The target is a cupin domain-containing protein from Cellvibrionales, annotated as an (S)-ureidoglycine aminohydrolase. Its site combines hydrophobic strands, loops rich in proline and aromatic residues, several glutamates and the acidic end of the chain.

Target sequence: MSAKAEVSILGLNADQLREMELESIPPWPDELVLSGTNKHWQKILHLGEFVVVLYESEAAVIDVSYPFPYDEYVLVLEGEVILTSTSGERQRYSVGESFVVPKGWMGTWDMPVKYREKIVVERKAWDESEG

The starting binder is a 124-residue nanobody: DVQLVESGGGLVQAGGSLRLSCAASGFTSTSSYSYWGRQAPGKGREWVSGIGLFRGPPAYASSVKGRFTISRDNAKNTLYLQMNNLKPEDTALYYCARKEVTQENGVVYEYDHWGQGTQVTVSS

The two are predicted to dock like this:
């Protein structure tokens, strides 16, 4: 048990990121769930000038009919996601790949299997949006 | 000193409306997950509605969808719950809650804060 530590690097290896137990969060509104189960989890890893979050979802297709509130950097840790914009543009990402969802994006998130990602968001945007 | 104070409860006839408010003070952050819960006498706590959920719009328990609307005024640091078409089963102590996320010595801590609650009584 460390009582007094200096500021240090907050690192987790790949296995820790993939296997870390996350906190259950409330389900999406039912109308946004096009298929699958509505269970998901998260954990905030860092809260500084940017916010780092782990997020996990059971397999589902979610209708993001609500504009993304910030630029969101995503690294896929487990599973895959198929993103289809409202204009029909379709992109697929799997383990080890990354992407950015720009602010204002709308579309569907298709997670055909259990899905986990690491997210980075600018702190001020996170605070304003998640408030 | 962190404080959450609910107001706006009272006695109302079935079919009526009430608007609850939750004034927050002492928080150093303007954003975090905030929600309303309720507890009827002799029953467990029930989550009612939340806002500031990860990437999503406000969320509602199935029992209140279409009747209740959660909102937040960040400038006033106040959370609201508009309750329409109230039913006797909505009778409960309504409380607001807010997660505070802090980081100390590189470790992220999440603290739940709770208000004392405001009573809503719906007569038939």
């Amino acid at each position: 048990m460390s009582a007094k530590a200096e500021v240090s690097i907050l690192g987790l290896n790949a296995d820790q990121l993939r296997e870390m137990e996350l906190e259950s969060i409330p389900p999406w509104p039912d109308e946004l769930v096009l298929s699958g189960t509505n269970k998901h989890w998260q954990k905030i890893l860092h809260l500084g000038e940017f916010v780092v979050v782990l997020y996990e979802s059971e397999a589902a297709v979610i209708d993001v009919s609500y504009p993304f509130p910030y630029d969101e950097y995503v690294l896929v840790l487990e599973g895959e996601v198929i993103l289809t914009s409202t204009s029909g543009e379709r992109q697929r990402y799997s383990v080890g790949e990354s992407f950015v969802v720009p602010k204002g994006w709308m579309g569907t998130w298709d997670m055909p299997v259990k899905y986990r990602e690491k997210i980075v968001v600018e702190r001020k945007a996170w605070d304003e949006s998640e408030g | 000193d962190v404080q959450l104070v609910e107001s706006g409860g009272g006695l109302v006839q079935a079919g009526g409306s009430l608007r609850l408010s939750c004034a927050a003070s002492g928080f150093t952050s303007t954003s975090s997950y905030s929600y309303w819960g309720r507890q009827a006498p002799g029953k467990g706590r029930e989550w009612v509605s939340g806002i500031g959920l990860f990437r999503g719009p406000p969320a509602y328990a199935s029992s209140v969808k279409g009747r209740f609307t959660i909102s937040r005024d960040n400038a006033k640091n106040t959370l609201y719950l508009q309750m329409n078409n109230l039913k006797p089963e909505d009778t409960a102590l309504y409380y607001c809650a807010r997660k505070e996320v802090t980081q100390e010595n590189g470790v992220v801590y999440e603290y739940d804060h709770w208000g004392q609650g405001t009573q809503v009584t719906v007569s038939s």

Numbering runs sequentially along each chain, not by an antibody scheme, and all edits are to the binder. Every structure and binding outcome here is computed, not measured.

Each variant is compared with the best design so far, called the baseline. In the starting design, CDR2 sets Phe54 against target Tyr55, Ile119 and Trp126, while binder Arg55 forms salt bridges with target Glu72 and Glu117. CDR3 lies along the target strand from Ile44 to Leu47.

Phe54→Trp + Gly56→Glu appears, in prediction, to impair binding. The variant cannot be placed reliably, so its contacts are unknown. Tryptophan may overfill the space around binder Phe54, or glutamate may be a poor match for the nearby target Trp28 and Tyr66.

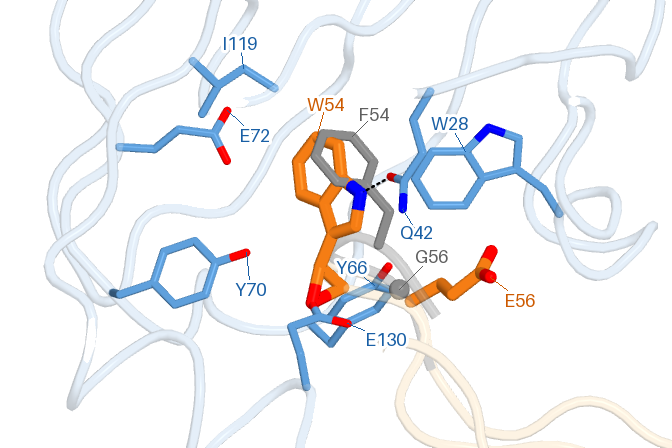
Phe54→Trp + Gly56→Glu, with old side chains in gray, new ones in orange and target residues, including Trp28, Tyr66 and Ile119, in blue. Each close-up shows one of several predicted models, with close polar atoms joined by dashes; only those that persist from model to model count as bonds in the text.

Tyr33→Thr + Gly56→Leu yields a binder predicted to grip the target about as firmly as the baseline. In CDR1, Thr33 gives up the tyrosine's contact with target Pro26, while in CDR2 Leu56 reaches target Pro26, Trp28 and His40. Gain and loss may cancel.

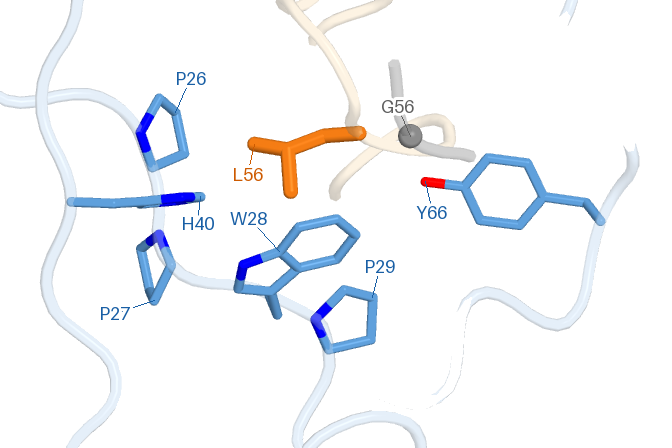
Gly56→Leu beside target Pro26, Trp28 and His40.

For the Ser31→Ile + Phe54→Ile + Gly56→Phe variant, predicted affinity falls relative to the baseline. Isoleucine cannot keep the side-chain hydrogen bond from CDR1 Ser31 to target Asp127, and both CDR2 edits change that loop's surface. Without a dependable model of the complex, the cause remains open.

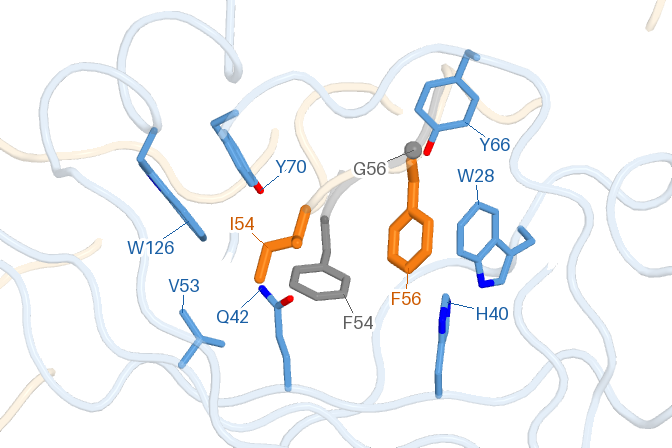
Phe54→Ile + Gly56→Phe with target Trp28, Tyr66 and Trp126.

Phe54→Thr + Pro58→Ala + Gln103→Gly, set against the baseline, is computed to be far weaker. No trustworthy structure emerges. Glycine removes the CDR3 side chain that hydrogen-bonds to target His46 and the backbone of Leu47, and threonine offers much less hydrophobic surface than phenylalanine. Either loss seems a likelier cause than that of CDR2 Pro58, which only brushes target Pro29.

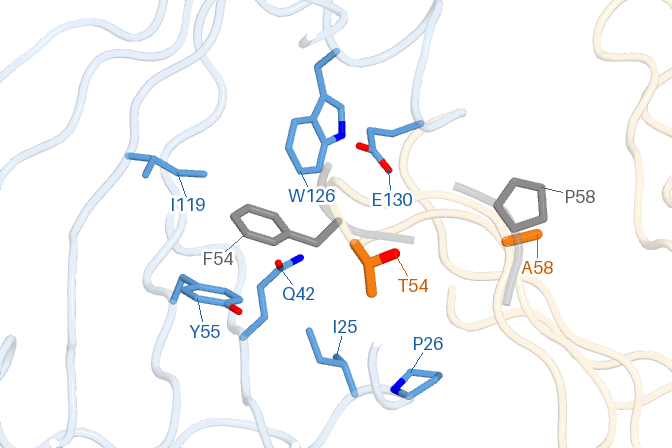
Phe54→Thr + Pro58→Ala with target Tyr55, Ile119 and Trp126.

Under Arg55→Lys + Asn105→Ser, modelled affinity hardly moves. Binder Lys55 keeps the salt bridges to target Glu72 and Glu117, suggesting that a positive charge on a long side chain matters more than arginine's particular shape. Position 105, in CDR3, makes no lasting contact either way.

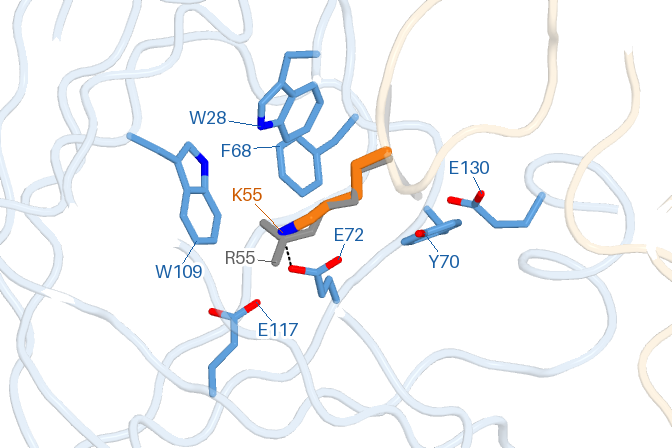
Arg55→Lys with target Phe68, Glu72 and Glu117.

With Phe54→Leu + Asn105→Gly installed, the binder is expected to prove roughly equivalent to the baseline. Binder Leu54 loses the ring's contacts with target Tyr55, Ile119 and Trp126 and only grazes the surface, while binder Leu53 picks up target Ile25. Position 105 stays clear of the target. In this arrangement, the ring seems dispensable.

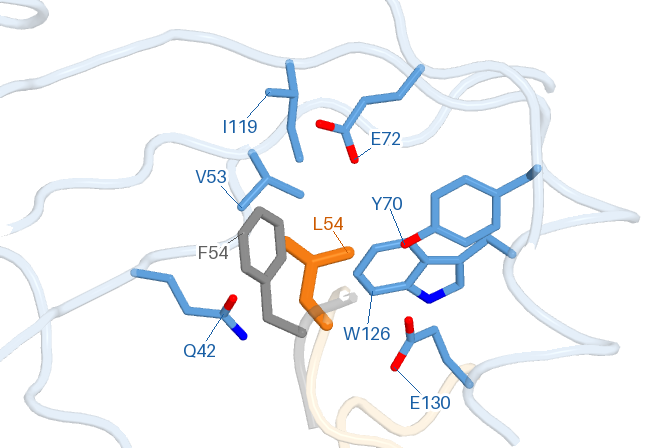
Phe54→Leu among target Tyr70, Ile119 and Trp126.

Thr30→Val + Gly106→Glu appears to have little effect on predicted binding. CDR1 Val30 rests against target Leu47 and Asp127, and CDR3 Glu106 against target Leu10, where the old residues made only glancing contact. These additions may be too peripheral to matter.

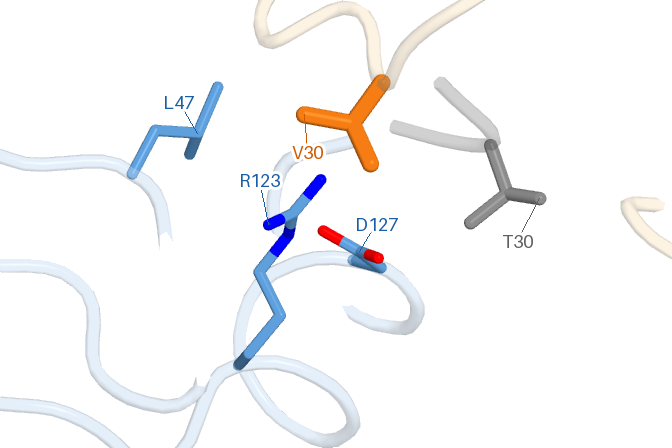
Thr30→Val near target Leu47, Arg123 and Asp127, with the old binder laid onto the new pose.

Gly52→Leu + Arg55→His yields a binder computed to grip less firmly than the baseline, which remains the starting design. How the variant sits is uncertain. Histidine is shorter than arginine or lysine and mostly uncharged, so it probably serves target Glu72 and Glu117 poorly. Leucine at CDR2 position 52 could also crowd target Glu130.

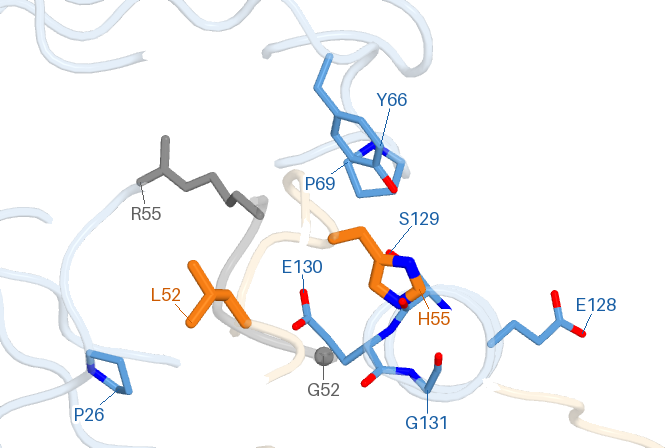
Gly52→Leu + Arg55→His laid onto the earlier design's pose, with target Tyr66, Glu130 and Gly131.

For the Ser32→Leu + Glu110→Asp variant, predicted affinity rises. CDR1 Ser32 only skims the end of the target chain, whereas Leu32 lies against target Ile44, a natural hydrophobic pairing. CDR3 Asp110 sits near target Glu23, whose like charge should be unfavorable. The leucine is therefore the more plausible contributor, although neither edit is tested alone. Both are carried into the new baseline.

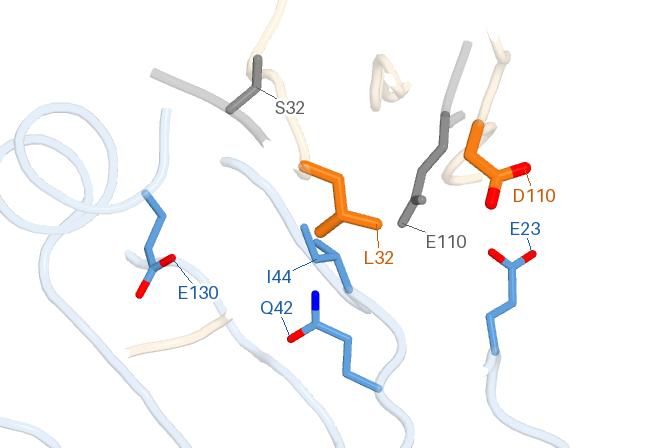
Ser32→Leu + Glu110→Asp with target Glu23, Ile44 and Glu130.

Leu53→Gly + Gly56→Phe is predicted to be stronger than that baseline. Binder Phe56 takes over the contact with target Pro26 from Leu53 and adds target Ile25. Meanwhile, binder Phe54 leaves target Tyr55, Ile119 and Trp126 for a second hydrophobic patch, formed by Val64, Tyr66 and Phe68. Moving bulk from position 53 to 56 may let CDR2 settle into a better fit. Both edits are kept.

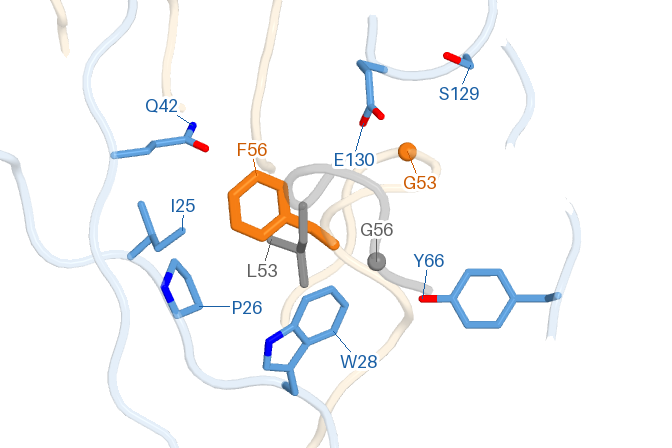
Leu53→Gly + Gly56→Phe beside target Ile25, Pro26 and Glu130.

Under Phe54→Leu + Asp110→Glu, computed affinity moves sharply downward. Binder Leu54 turns to target Tyr70 and Trp126, giving up the second patch and backbone hydrogen bonds with target Ser129 and Glu130. Binder Glu110 gains a hydrogen bond to the backbone of target Ile44 but remains near Glu23. Leucine was tolerated at position 54 earlier, so the rearranged loop may be more selective.

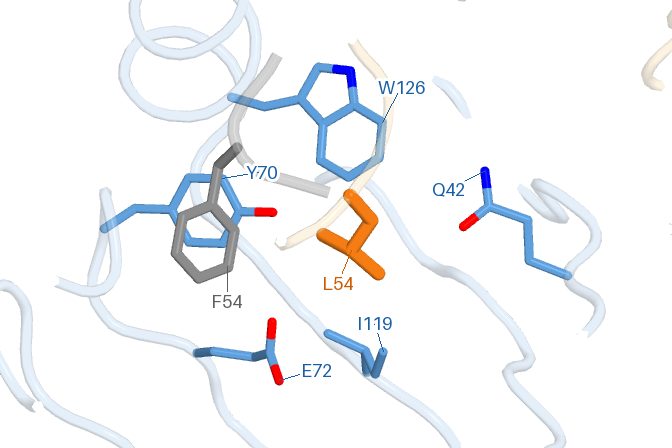
Phe54→Leu with target Tyr70 and Trp126, the old binder superimposed on the new pose.

With Ser31→Ile + Phe54→Ile + Asp112→Leu installed, the design is expected to prove a superior binder. Binder Ile54 holds target Val64, Tyr66, Phe68 and Pro69, so this patch does not appear to require an aromatic partner. Binder Ile31 meets the target's terminal Gly131, whose backbone gains hydrogen bonds from binder Ser34 and Gly52. CDR3 position 112 has no persistent contact before or after.

All three edits enter the baseline. It now contains Ile31, Ile54 and Phe56, the same trio that lowered predicted affinity in the starting design, so their value seems to depend on the residues around them.

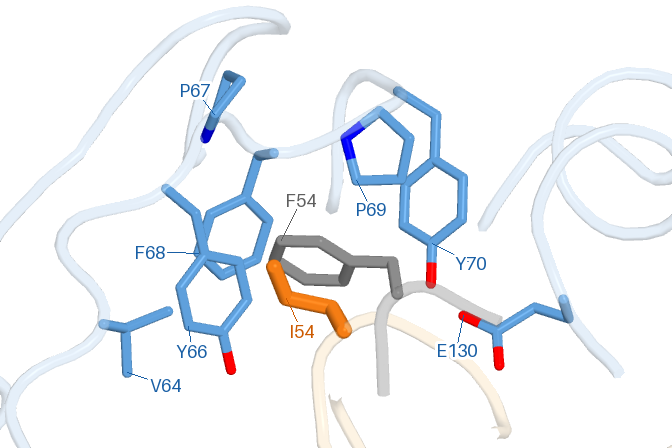
Phe54→Ile among target Val64, Tyr66, Phe68 and Pro69.

Arg55→Trp + Pro57→Tyr appears to impair modelled binding severely. Binder Trp55 lies on target Pro26, and the salt bridges to Glu72 and Glu117 disappear. In the same loop, Tyr57 keeps target Tyr66 but loses the proline's contacts with Trp28 and Pro29. The binder shifts position, consistent with the loss of a charged anchor, a compact fit or both.

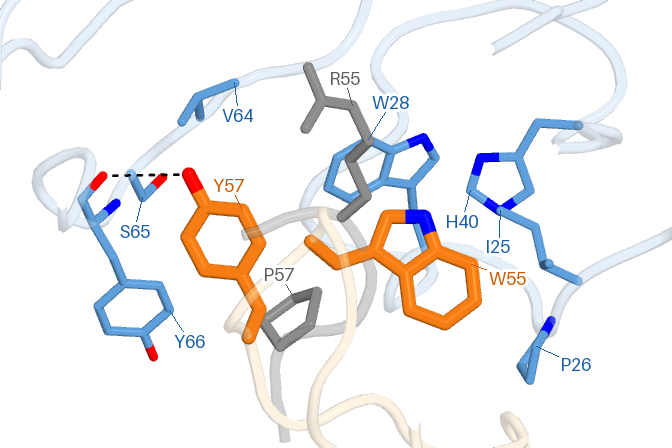
Arg55→Trp + Pro57→Tyr with target Pro26, Trp28 and Tyr66.

Ser34→Glu + Thr102→Gln + Gly106→Phe yields a binder predicted to grip far less firmly than the baseline. CDR1 Glu34 loses the serine's hydrogen bond to target Gly131, and framework Arg72 loses one to target Ser129. A larger, negative side chain is plausibly unwelcome beside this acidic tail. In CDR3, position 102 still only grazes target Leu47, and the new contacts of Phe106 with target Val7 and Leu10 do not rescue the variant.

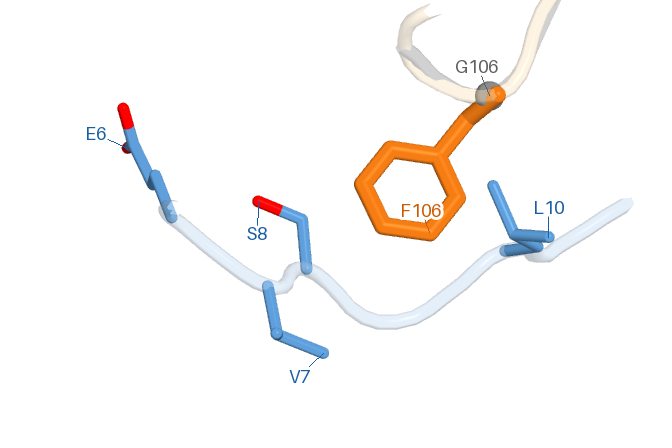
Gly106→Phe beside target Val7 and Leu10.

For the Pro57→Phe + Lys99→Arg variant, computed affinity falls steeply. No reliable placement is available to explain why. Arginine could in principle preserve the salt bridge from CDR3 Lys99 to target Glu23, while phenylalanine may be too large for the proline's niche among target Trp28, Pro29 and Tyr66. That reading also fits the Tyr57 variant, though neither isolates the position.

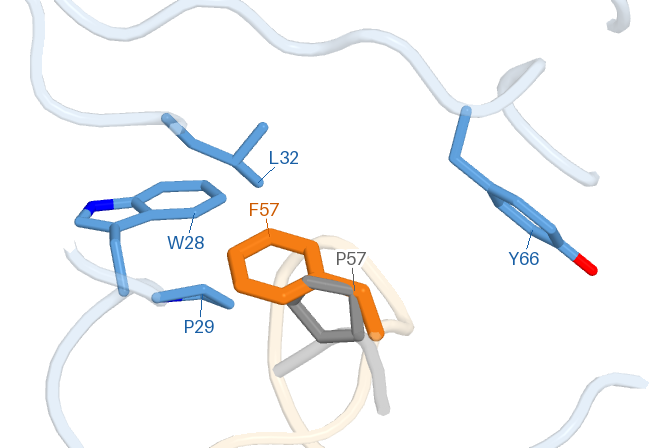
Pro57→Phe with target Trp28, Pro29, Leu32 and Tyr66.

Leu32→Ser + Gly53→Leu + Ile54→Phe, compared with the baseline, is modelled as much weaker. Restoring these starting residues sends binder Phe54 back to target Tyr55, Ile119 and Trp126, and binder Leu53 back to target Pro26. Binder Ser32 scarcely reaches target Ile44, and the hydrogen bonds from binder Ser34 and Gly52 to target Gly131 vanish. The original arrangement seems the poorer fit.

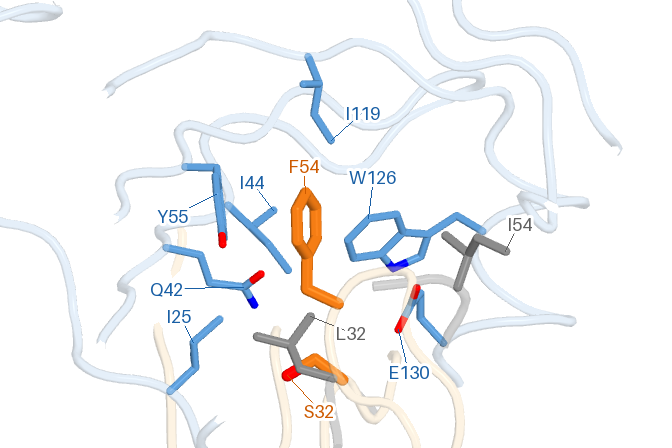
Leu32→Ser + Ile54→Phe with target Ile44, Tyr55 and Trp126, the old binder laid onto the new pose.

Under Gly53→Leu + Ile54→Leu, predicted affinity moves far downward. The binder shifts, with Leu53 on target Ile25 and Pro26 and Leu54 on target Tyr55 and Trp126. Binder Ile31, Ser34 and Gly52 all release target Gly131. Since binder Leu32 is retained here, the two CDR2 edits suffice for a large loss, perhaps because they disturb both the second patch and the tail.

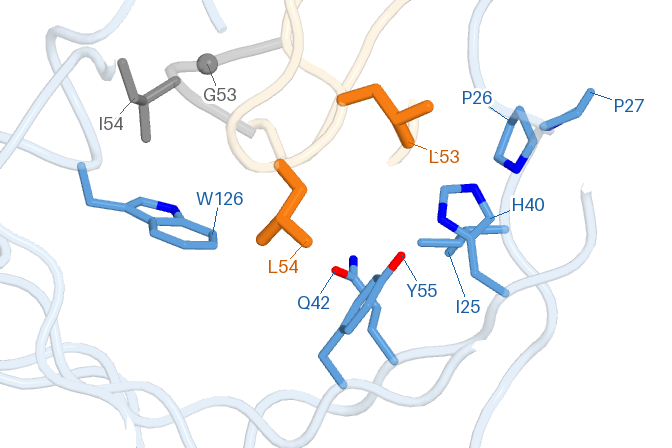
Gly53→Leu + Ile54→Leu with target Ile25, Pro26, Tyr55 and Trp126, the old binder superimposed on the new pose.

With Thr30→Leu + Tyr33→Leu installed, the design is expected to prove a far inferior binder. The local contacts do not explain this: CDR1 Leu30 keeps target Leu47 and adds Trp126, and binder Leu33 still meets target Pro26. However, binder Ile31, Ser34 and Gly52 again lose target Gly131, which suggests an indirect effect on the tail.

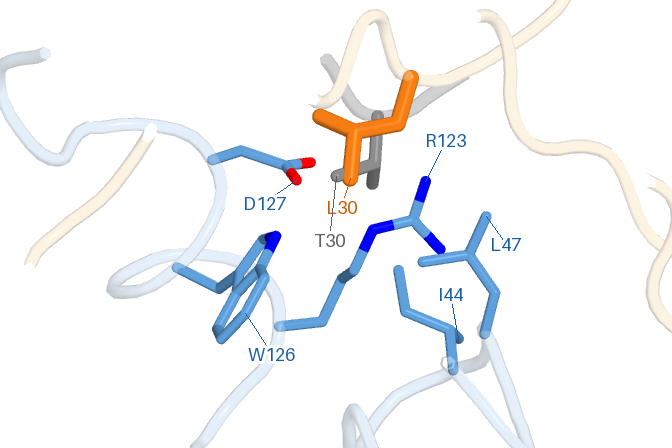
Thr30→Leu near target Leu47, Trp126 and Asp127.

The best design overall carries Ser31→Ile + Ser32→Leu + Leu53→Gly + Phe54→Ile + Gly56→Phe + Glu110→Asp + Asp112→Leu. It is predicted to bind far better than the starting nanobody, with an interface modelled at moderate confidence.

Final sequence: DVQLVESGGGLVQAGGSLRLSCAASGFTSTILYSYWGRQAPGKGREWVSGIGGIRFPPAYASSVKGRFTISRDNAKNTLYLQMNNLKPEDTALYYCARKEVTQENGVVYDYLHWGQGTQVTVSS

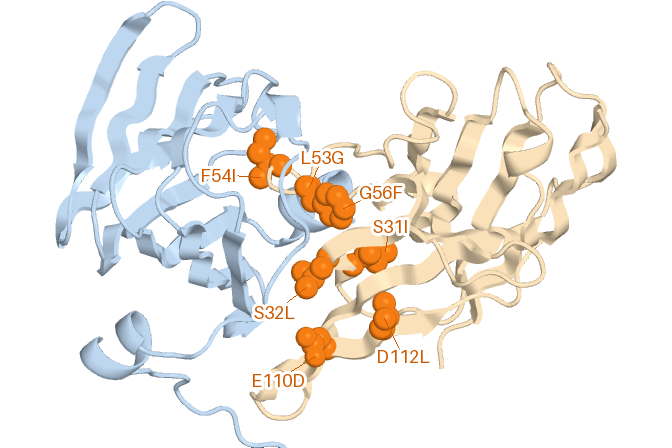
The final complex, with the target in pale blue, the binder in pale orange and side chains that differ from the start as orange spheres.

The predictions favor an interface centered on CDR2. Glycine at binder position 53 accompanies isoleucine at 54, which fits target Val64, Tyr66, Phe68 and Pro69, as phenylalanine also can. Position 55 calls for a long, positive side chain facing target Glu72 and Glu117: arginine or, at least in the starting design, lysine. Binder Phe56 covers target Pro26, and the compact binder Pro57 sits among target Trp28, Pro29 and Tyr66.

Around this core, the favored design holds the target's tail through binder Ile31, Ser34, Gly52 and Arg72. Hydrophobic binder Leu32, Val101 and Val108 surround target Ile44, while polar binder Gln103 hydrogen-bonds to target His46 and the backbone of Leu47.

Because the edits come in groups, the warnings are inferences. The predictions disfavor removing the charge at binder position 55, placing an aromatic ring at 57 or an acid at 34, and using leucine at 53 or 54 once CDR2 has rearranged. Extra contacts at positions 30 and 106 bring no evident benefit, and every variant seen to lose the bond from binder Ser34 to target Gly131 is predicted to bind far more weakly.